Mutations in a minibinder against a NuiA-like protein

The target is the sugar-non-specific nuclease inhibitor NuiA-like protein from Polyangiaceae.

Target sequence: MLGQKLEPLMQSIEEAAAGLLFPSESDFPIEAYRFGPEEPSPEVLVHARGLPLDTPVEQTTVASFFEGVVEGDDDTAGRFRALVDLLERELSDLRVYRVGKVDIEAFVLGRHPSGVWLGVTTKLVET

Starting binder sequence: QHALAKYKNATKAERAELERYRKLLRKYRKEYRAEGAKRGEARRNIWAVLREMKKLQRKIAAR

Backbone model:
């Protein structure tokens, strides 16, 4: 199956994530996010977000990040599974970065065939 | 304190239970980061505690 072009894919991600809230000690929307042509890394992400260079960054897997929201028979779990399937189908080298402490920005990013890195972002509270 | 300030309608018992969940989450997140043989168990415990915490938060918010 042919993959989607960049702009239609961004729209598909936005639609798949619309109305979903990612659970932590609070709840935040999941938003489509275009990172750009530079390969993400802790240093690149901190710089791109305008954060202090010593901001902690933790990397994890897509499977680990979404584990608790993709299990179950409810419609919300089905929507999370569809979102993850879309990302895994359309993007390569998917990674999850958790940037900061207590108030965390999470970035789920993969490489599109065009060379652009993109995916979704959300926020977490972990006190 | 951060999350507890958000739930003005919570009883004293409910605020104590939310704080207990926060402490458990901190404990299990530490275990998960230790990368030991029990990493999967720690991750499952995090999600179990989050589910209970969210149930209580929703109950409080619905009032």
């Amino acid at each position: 199956m042919l993959g989607q072009k960049l702009e239609p894919l961004m729209q598909s991600i936005e639609e798949a994530a619309a109305g979903l809230l990612f659970p932590s000690e609070s709840d935040f929307p999941i938003e489509a996010y275009r990172f750009g042509p530079e390969e993400p890394s802790p240093e690149v992400l901190v710089h791109a977000r305008g954060l202090p260079l010593d901001t902690p960054v933790e990397q994890t897997t897509v499977a680990s990040f979404f584990e608790g929201v993709v299990e179950g028979d409810d419609d919300t779990a089905g929507r999370f599974r569809a979102l993850v399937d879309l990302l895994e189908r359309e993007l390569s080298d998917l990674r999850v970065y958790r940037v900061g402490k207590v108030d965390i920005e999470a970035f789920v990013l993969g490489r599109h065939p065009s060379g652009v890195w993109l995916g979704v972002t959300t926020k977490l509270v972990e006190t | 304190q951060h999350a507890l300030a958000k739930y003005k309608n919570a009883t004293k018992a409910e605020r104590a239970e939310l704080e207990r969940y926060r402490k458990l989450l901190r404990k299990y997140r530490k275990e998960y980061r230790a990368e030991g043989a029990k990493r999967g168990e720690a991750r499952r415990n995090i999600w179990a505690v989050l589910r209970e915490m969210k149930k209580l938060q929703r109950k409080i918010a619905a009032r």

Every structure and effect reported here comes from a computed prediction of the interface, not from measurement.

The first candidate carries the mutation R29A, and computed binding goes down sharply. In the starting binder, R29 on helix 2 forms salt bridges with target E25 and E126 and rests against E126. Alanine has neither the charge nor the reach to do this, which probably explains why the candidate cannot be placed reliably on the target. The starting design remains the incumbent.

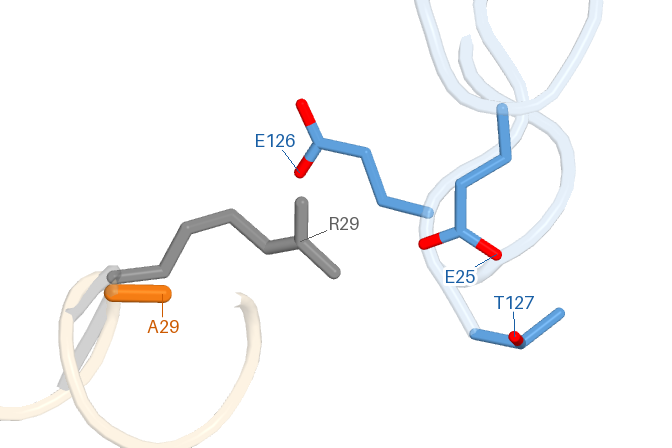
R29A overlaid on the earlier design's pose, with the old side chain in gray, the new one in orange and target E25, E126 and T127 in blue. In every panel, a dashed line is a polar contact in that particular model; the text follows the consensus of the predictions, so the two can differ.

With R26S and W47M together, predicted affinity falls steeply. Binder R26 on helix 2 only grazes target T127, whereas W47 on helix 3 lies across target E67, G68 and V69. Loss of the broad tryptophan ring is the likelier cause, but the mutations are not separated and no dependable complex emerges.

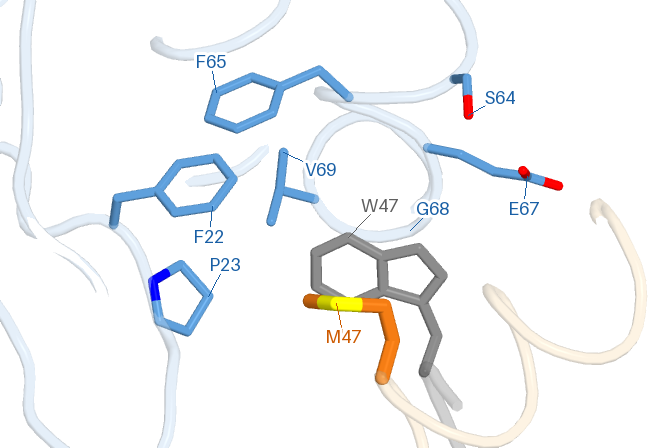
W47M among target F22, P23, S64, E67, G68 and V69.

The next candidate combines A16K and A37G, and computed binding goes up. Neither position 16 on helix 2 nor position 37 in the following loop holds a lasting contact with the target, before or after, so the contacts do not explain the gain. This candidate becomes the incumbent.

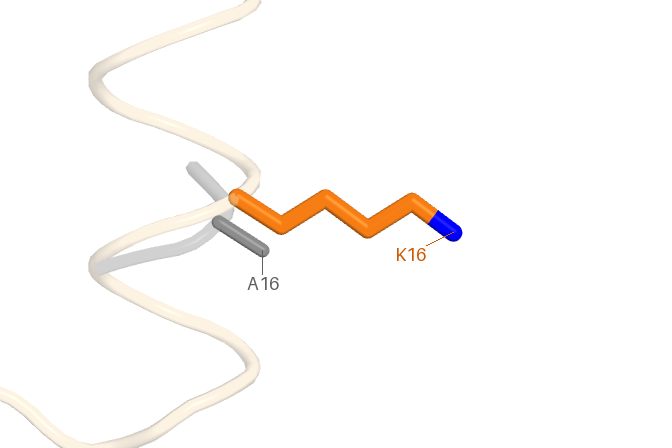
A16K, with no target residue near enough to be drawn.

Predicted affinity falls when R22K and R58K are introduced, and both are discarded. On helix 2, R22 hydrogen-bonds to target T127, while lysine merely brushes that residue and target E25. Position 58 on helix 3 makes no stable contact either way. The lost hydrogen bond is a plausible cause, although contacts along helix 3 also shift.

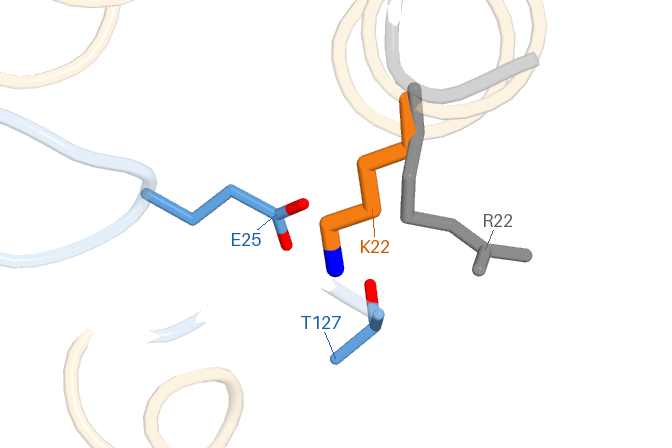
R22K beside target E25 and T127.

For Q1I with R22L, computed binding goes down. The binder's first residue gives up a marginal contact with target V125. Leucine at position 22 sits against target E25 but cannot hydrogen-bond to T127. Binder R26 picks up a bond to T127 instead, apparently too little to offset this and other losses, including the bond from binder Q57 to the backbone of target E25.

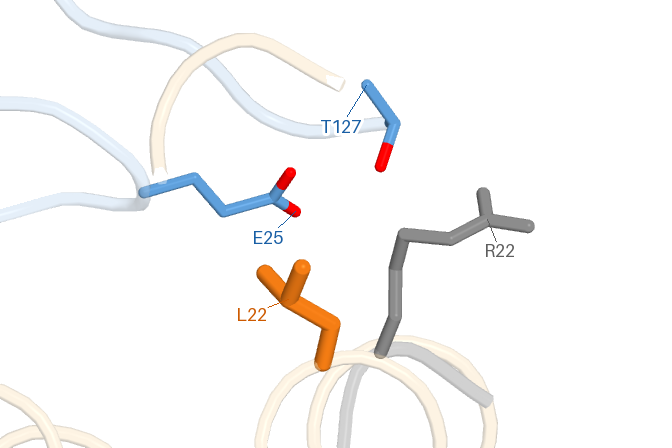
R22L beside target E25 and T127.

Pairing R43Y with W47S on helix 3 makes predicted affinity fall a long way. In the incumbent, R43 lies against target S64 and forms a salt bridge with E67, next to the stretch of target helix that W47 covers. Removing the charge and the large ring together probably undoes the hold on this helix, and the binding mode becomes uncertain.

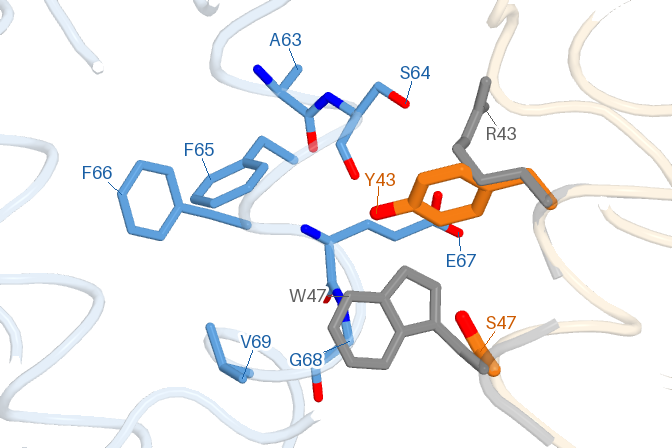
R43Y and W47S overlaid on the earlier design's pose, along target residues A63 to V69.

The candidate bearing R22N and R33H sends computed binding far down. On helix 2, R22 had bonded to target T127, and R33 had formed a salt bridge with target E58 despite the nearby positive charge of target R98. The shorter replacements may not reach those partners, but there is no trustworthy pose in which to check.

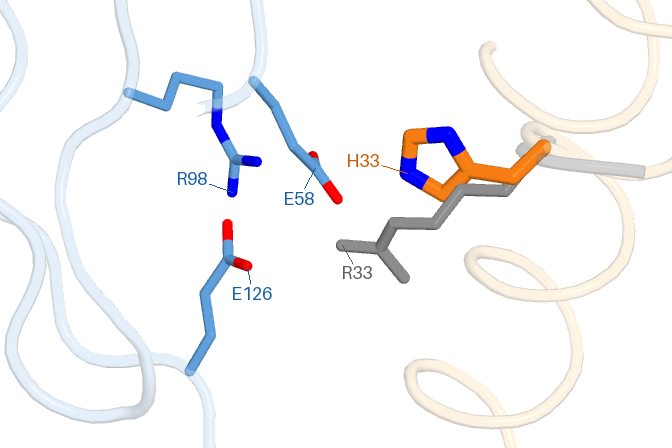
R33H overlaid on the earlier design's pose, near target E58, R98 and E126.

With R29N and M53K, predicted affinity again falls heavily, and the binder's placement is unresolved. Asparagine cannot reproduce the salt bridges from R29 to target E25 and E126. Lysine replaces a helix 3 methionine that leans on E25, and its added charge brings no rescue. The R29A result suggests that losing the arginine is explanation enough.

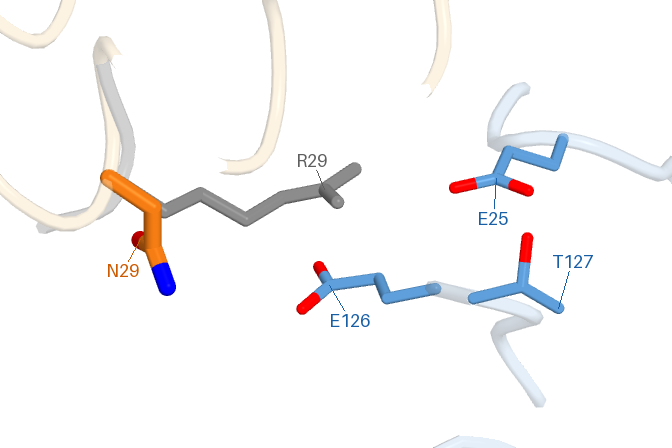
R29N overlaid on the earlier design's pose, near target E25, E126 and T127.

When R26Q accompanies W47M, computed binding goes down by a large margin. Binder Q26 keeps contact with target T127 and adds a hydrogen bond to its backbone. M47, however, touches only target G68, where tryptophan spanned E67 to V69, and binder R43 loses its salt bridge with E67. This points to position 47, where a thin, flexible chain seems a poor substitute for a flat ring.

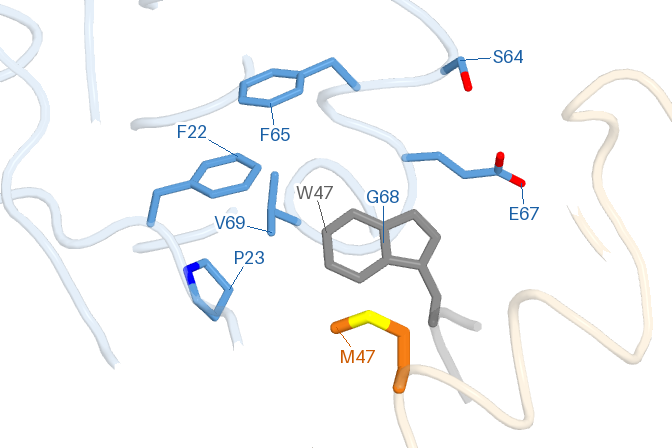
W47M with target F22, P23, S64, E67, G68 and V69.

The single mutation M53F makes predicted affinity rise and is carried into a new incumbent. Phenylalanine rests on target E25 as methionine did, and its rigid ring may cover the nonpolar part of the glutamate better. Elsewhere, hydrogen bonds appear from binder H2 to target D103 and from binder R26 to the backbone of target T127, while binder K54 loses its bond to the backbone of target S26.

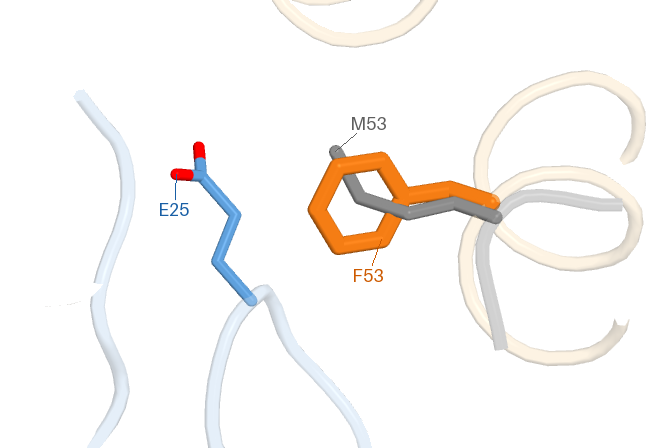
M53F next to target E25.

With I46Y on helix 3, computed binding goes down. Isoleucine has no persistent contact with the target, and tyrosine only just reaches target E126. Binder R33 and W47 lose their packing against target E58 and E67, respectively, so the bulkier ring may unsettle its neighbors.

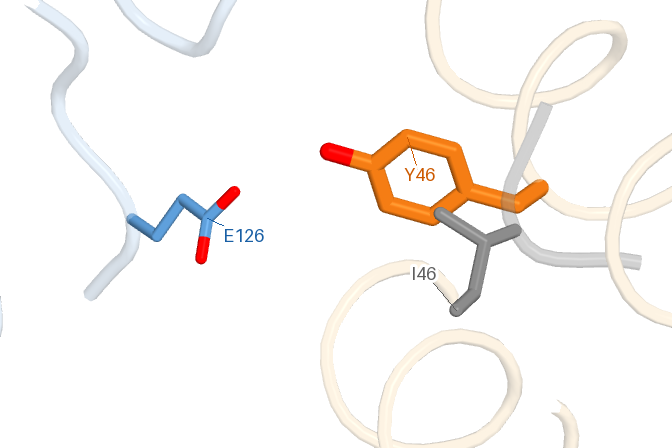
I46Y near target E126.

K6H on helix 1 leaves predicted affinity essentially unchanged and is not adopted. The lysine skims target E25, S26 and D27, and histidine makes no consistent contact, which suggests that these light touches contribute little.

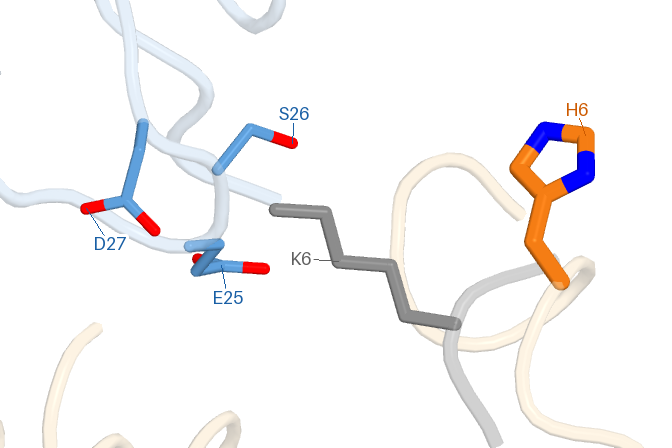
K6H near target E25, S26 and D27.

R22H combined with R29K drives computed binding down sharply. In the incumbent, R22 lies against target E25 and T127, and R29 pairs with target E25 and E126. No reliable complex is predicted even though lysine preserves the charge at position 29. Arginine's length and broad hydrogen-bonding tip may therefore matter, although R22H could share the blame.

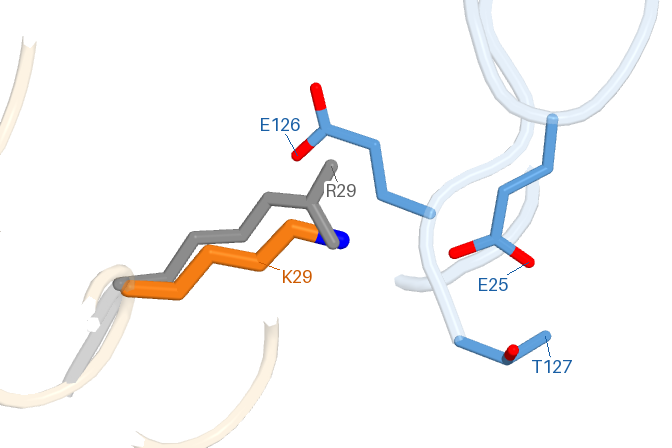
R29K with target E25, E126 and T127.

For R43N with A48K, predicted affinity rises, and both mutations enter the incumbent. N43 replaces the salt bridge to target E67 with a hydrogen bond and also bonds to the backbone of target S64. Position 48 on helix 3 has no regular partner before or after. Binder Y32 now engages S64 and binder loop residue R39 meets target A63, while R29 loses its salt bridge with target E25. A shorter side chain at position 43 may let the binder settle against the target helix, but neither mutation is tested alone.

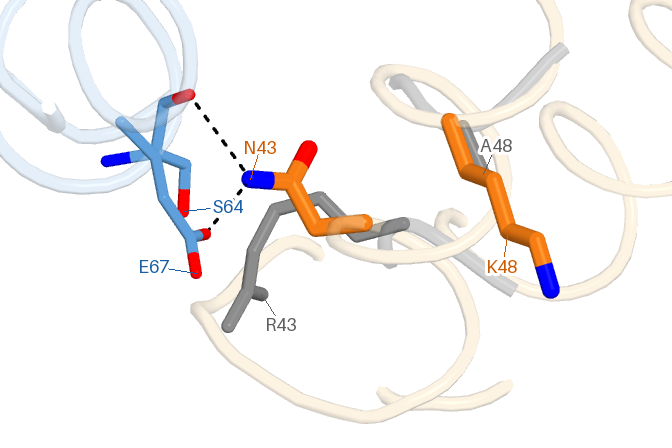
R43N and A48K with target S64 and E67.

G37N and W47K together make predicted affinity fall steeply. Binder position 37 loses only faint contacts with target T60, T61 and S64. W47, by contrast, had covered target F22, P23, E67, G68 and V69 and bonded to the backbone of S64, and lysine retains only G68. The loss of this largely nonpolar fit is the probable cause.

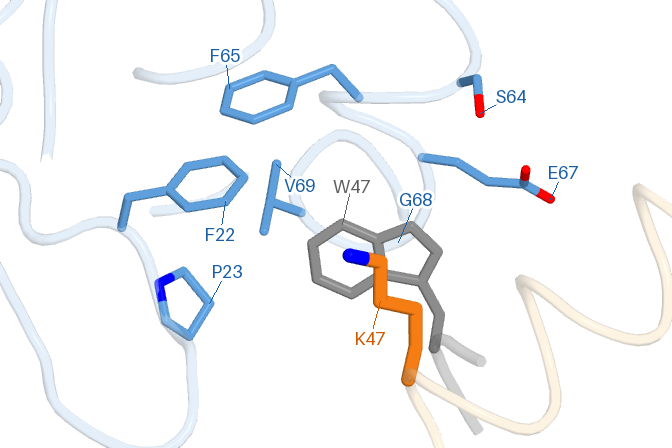
W47K among target F22, P23, S64, E67, G68 and V69.

With H2N and N43S, computed binding holds about level, and the incumbent stays. Near the binder's N terminus, position 2 loses its hydrogen bond and packing with target D103. S43 lets go of target S64 but still bonds to E67, suggesting that a small polar side chain is adequate here.

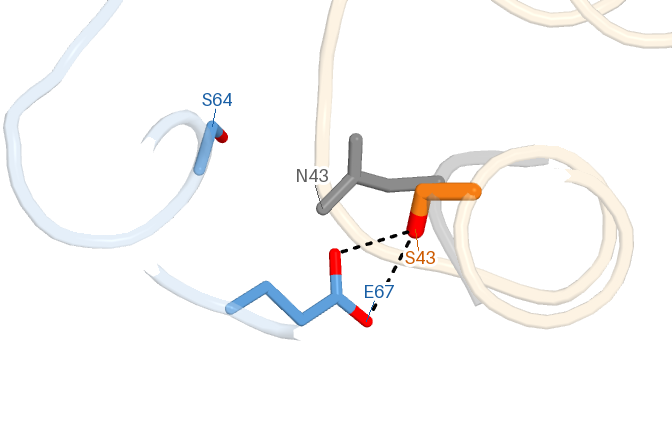
N43S beside target S64 and E67.

N43S paired with K55A produces no appreciable change in predicted affinity and is not kept. Serine again preserves the hydrogen bond to target E67, and position 55 on helix 3 has no sustained target contact with either side chain. The contacts between binder N43 and target S64 thus look dispensable.

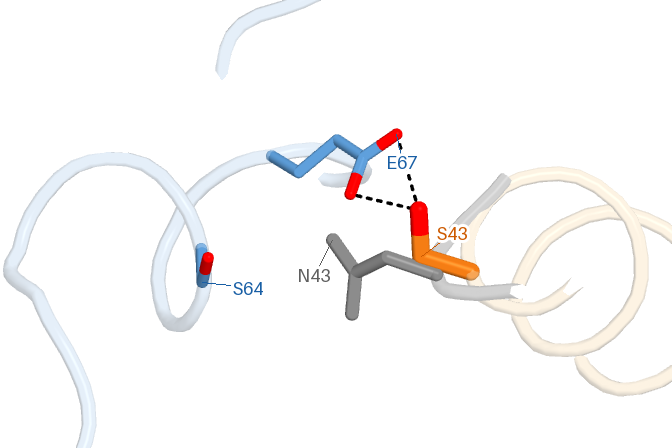
N43S with target S64 and E67.

The best design carries A16K, A37G, R43N, A48K and M53F. Its predicted affinity is far above that of the starting binder, and its interface is modelled with confidence.

Final binder sequence: QHALAKYKNATKAERKELERYRKLLRKYRKEYRAEGGKRGEANRNIWKVLREFKKLQRKIAAR

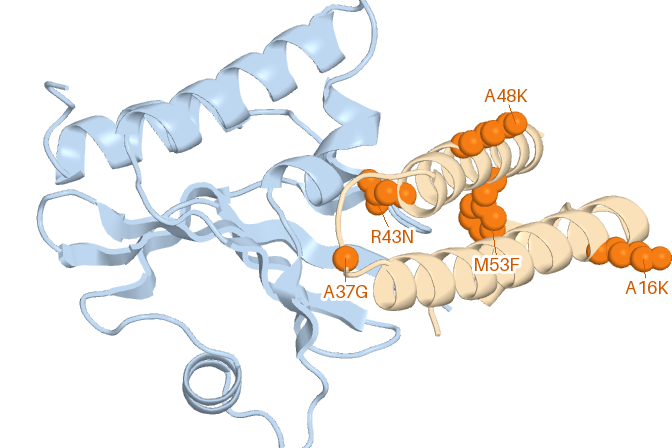
The whole final complex, with the target in pale blue, the binder in pale orange and the side chains that differ from the start as orange spheres.

The predictions favor a binder that presents arginines from helix 2 to the target's acidic surface: R29 to E126, R22 to E25 and T127, and R33 to E58. The evidence is firmest for R29, the only one of these mutated alone. Computed binding also goes down in every candidate that replaces R22 or R33, always alongside another mutation.

On helix 3, the predictions favor tryptophan at position 47, spread over target F22, P23 and E67 to V69, and phenylalanine over methionine at position 53, against target E25. Position 43 appears to suit a short polar residue, asparagine or serine, that hydrogen-bonds to target E67. Binder Y32, R39, L50, R51, K54 and Q57 add further contacts but are untested, while positions 2, 6 and 55 tolerate the substitutions tried. The changes to avoid are shortening or neutralizing arginines 22, 29 and 33, exchanging W47 for a smaller or more flexible side chain, and placing tyrosine at position 46.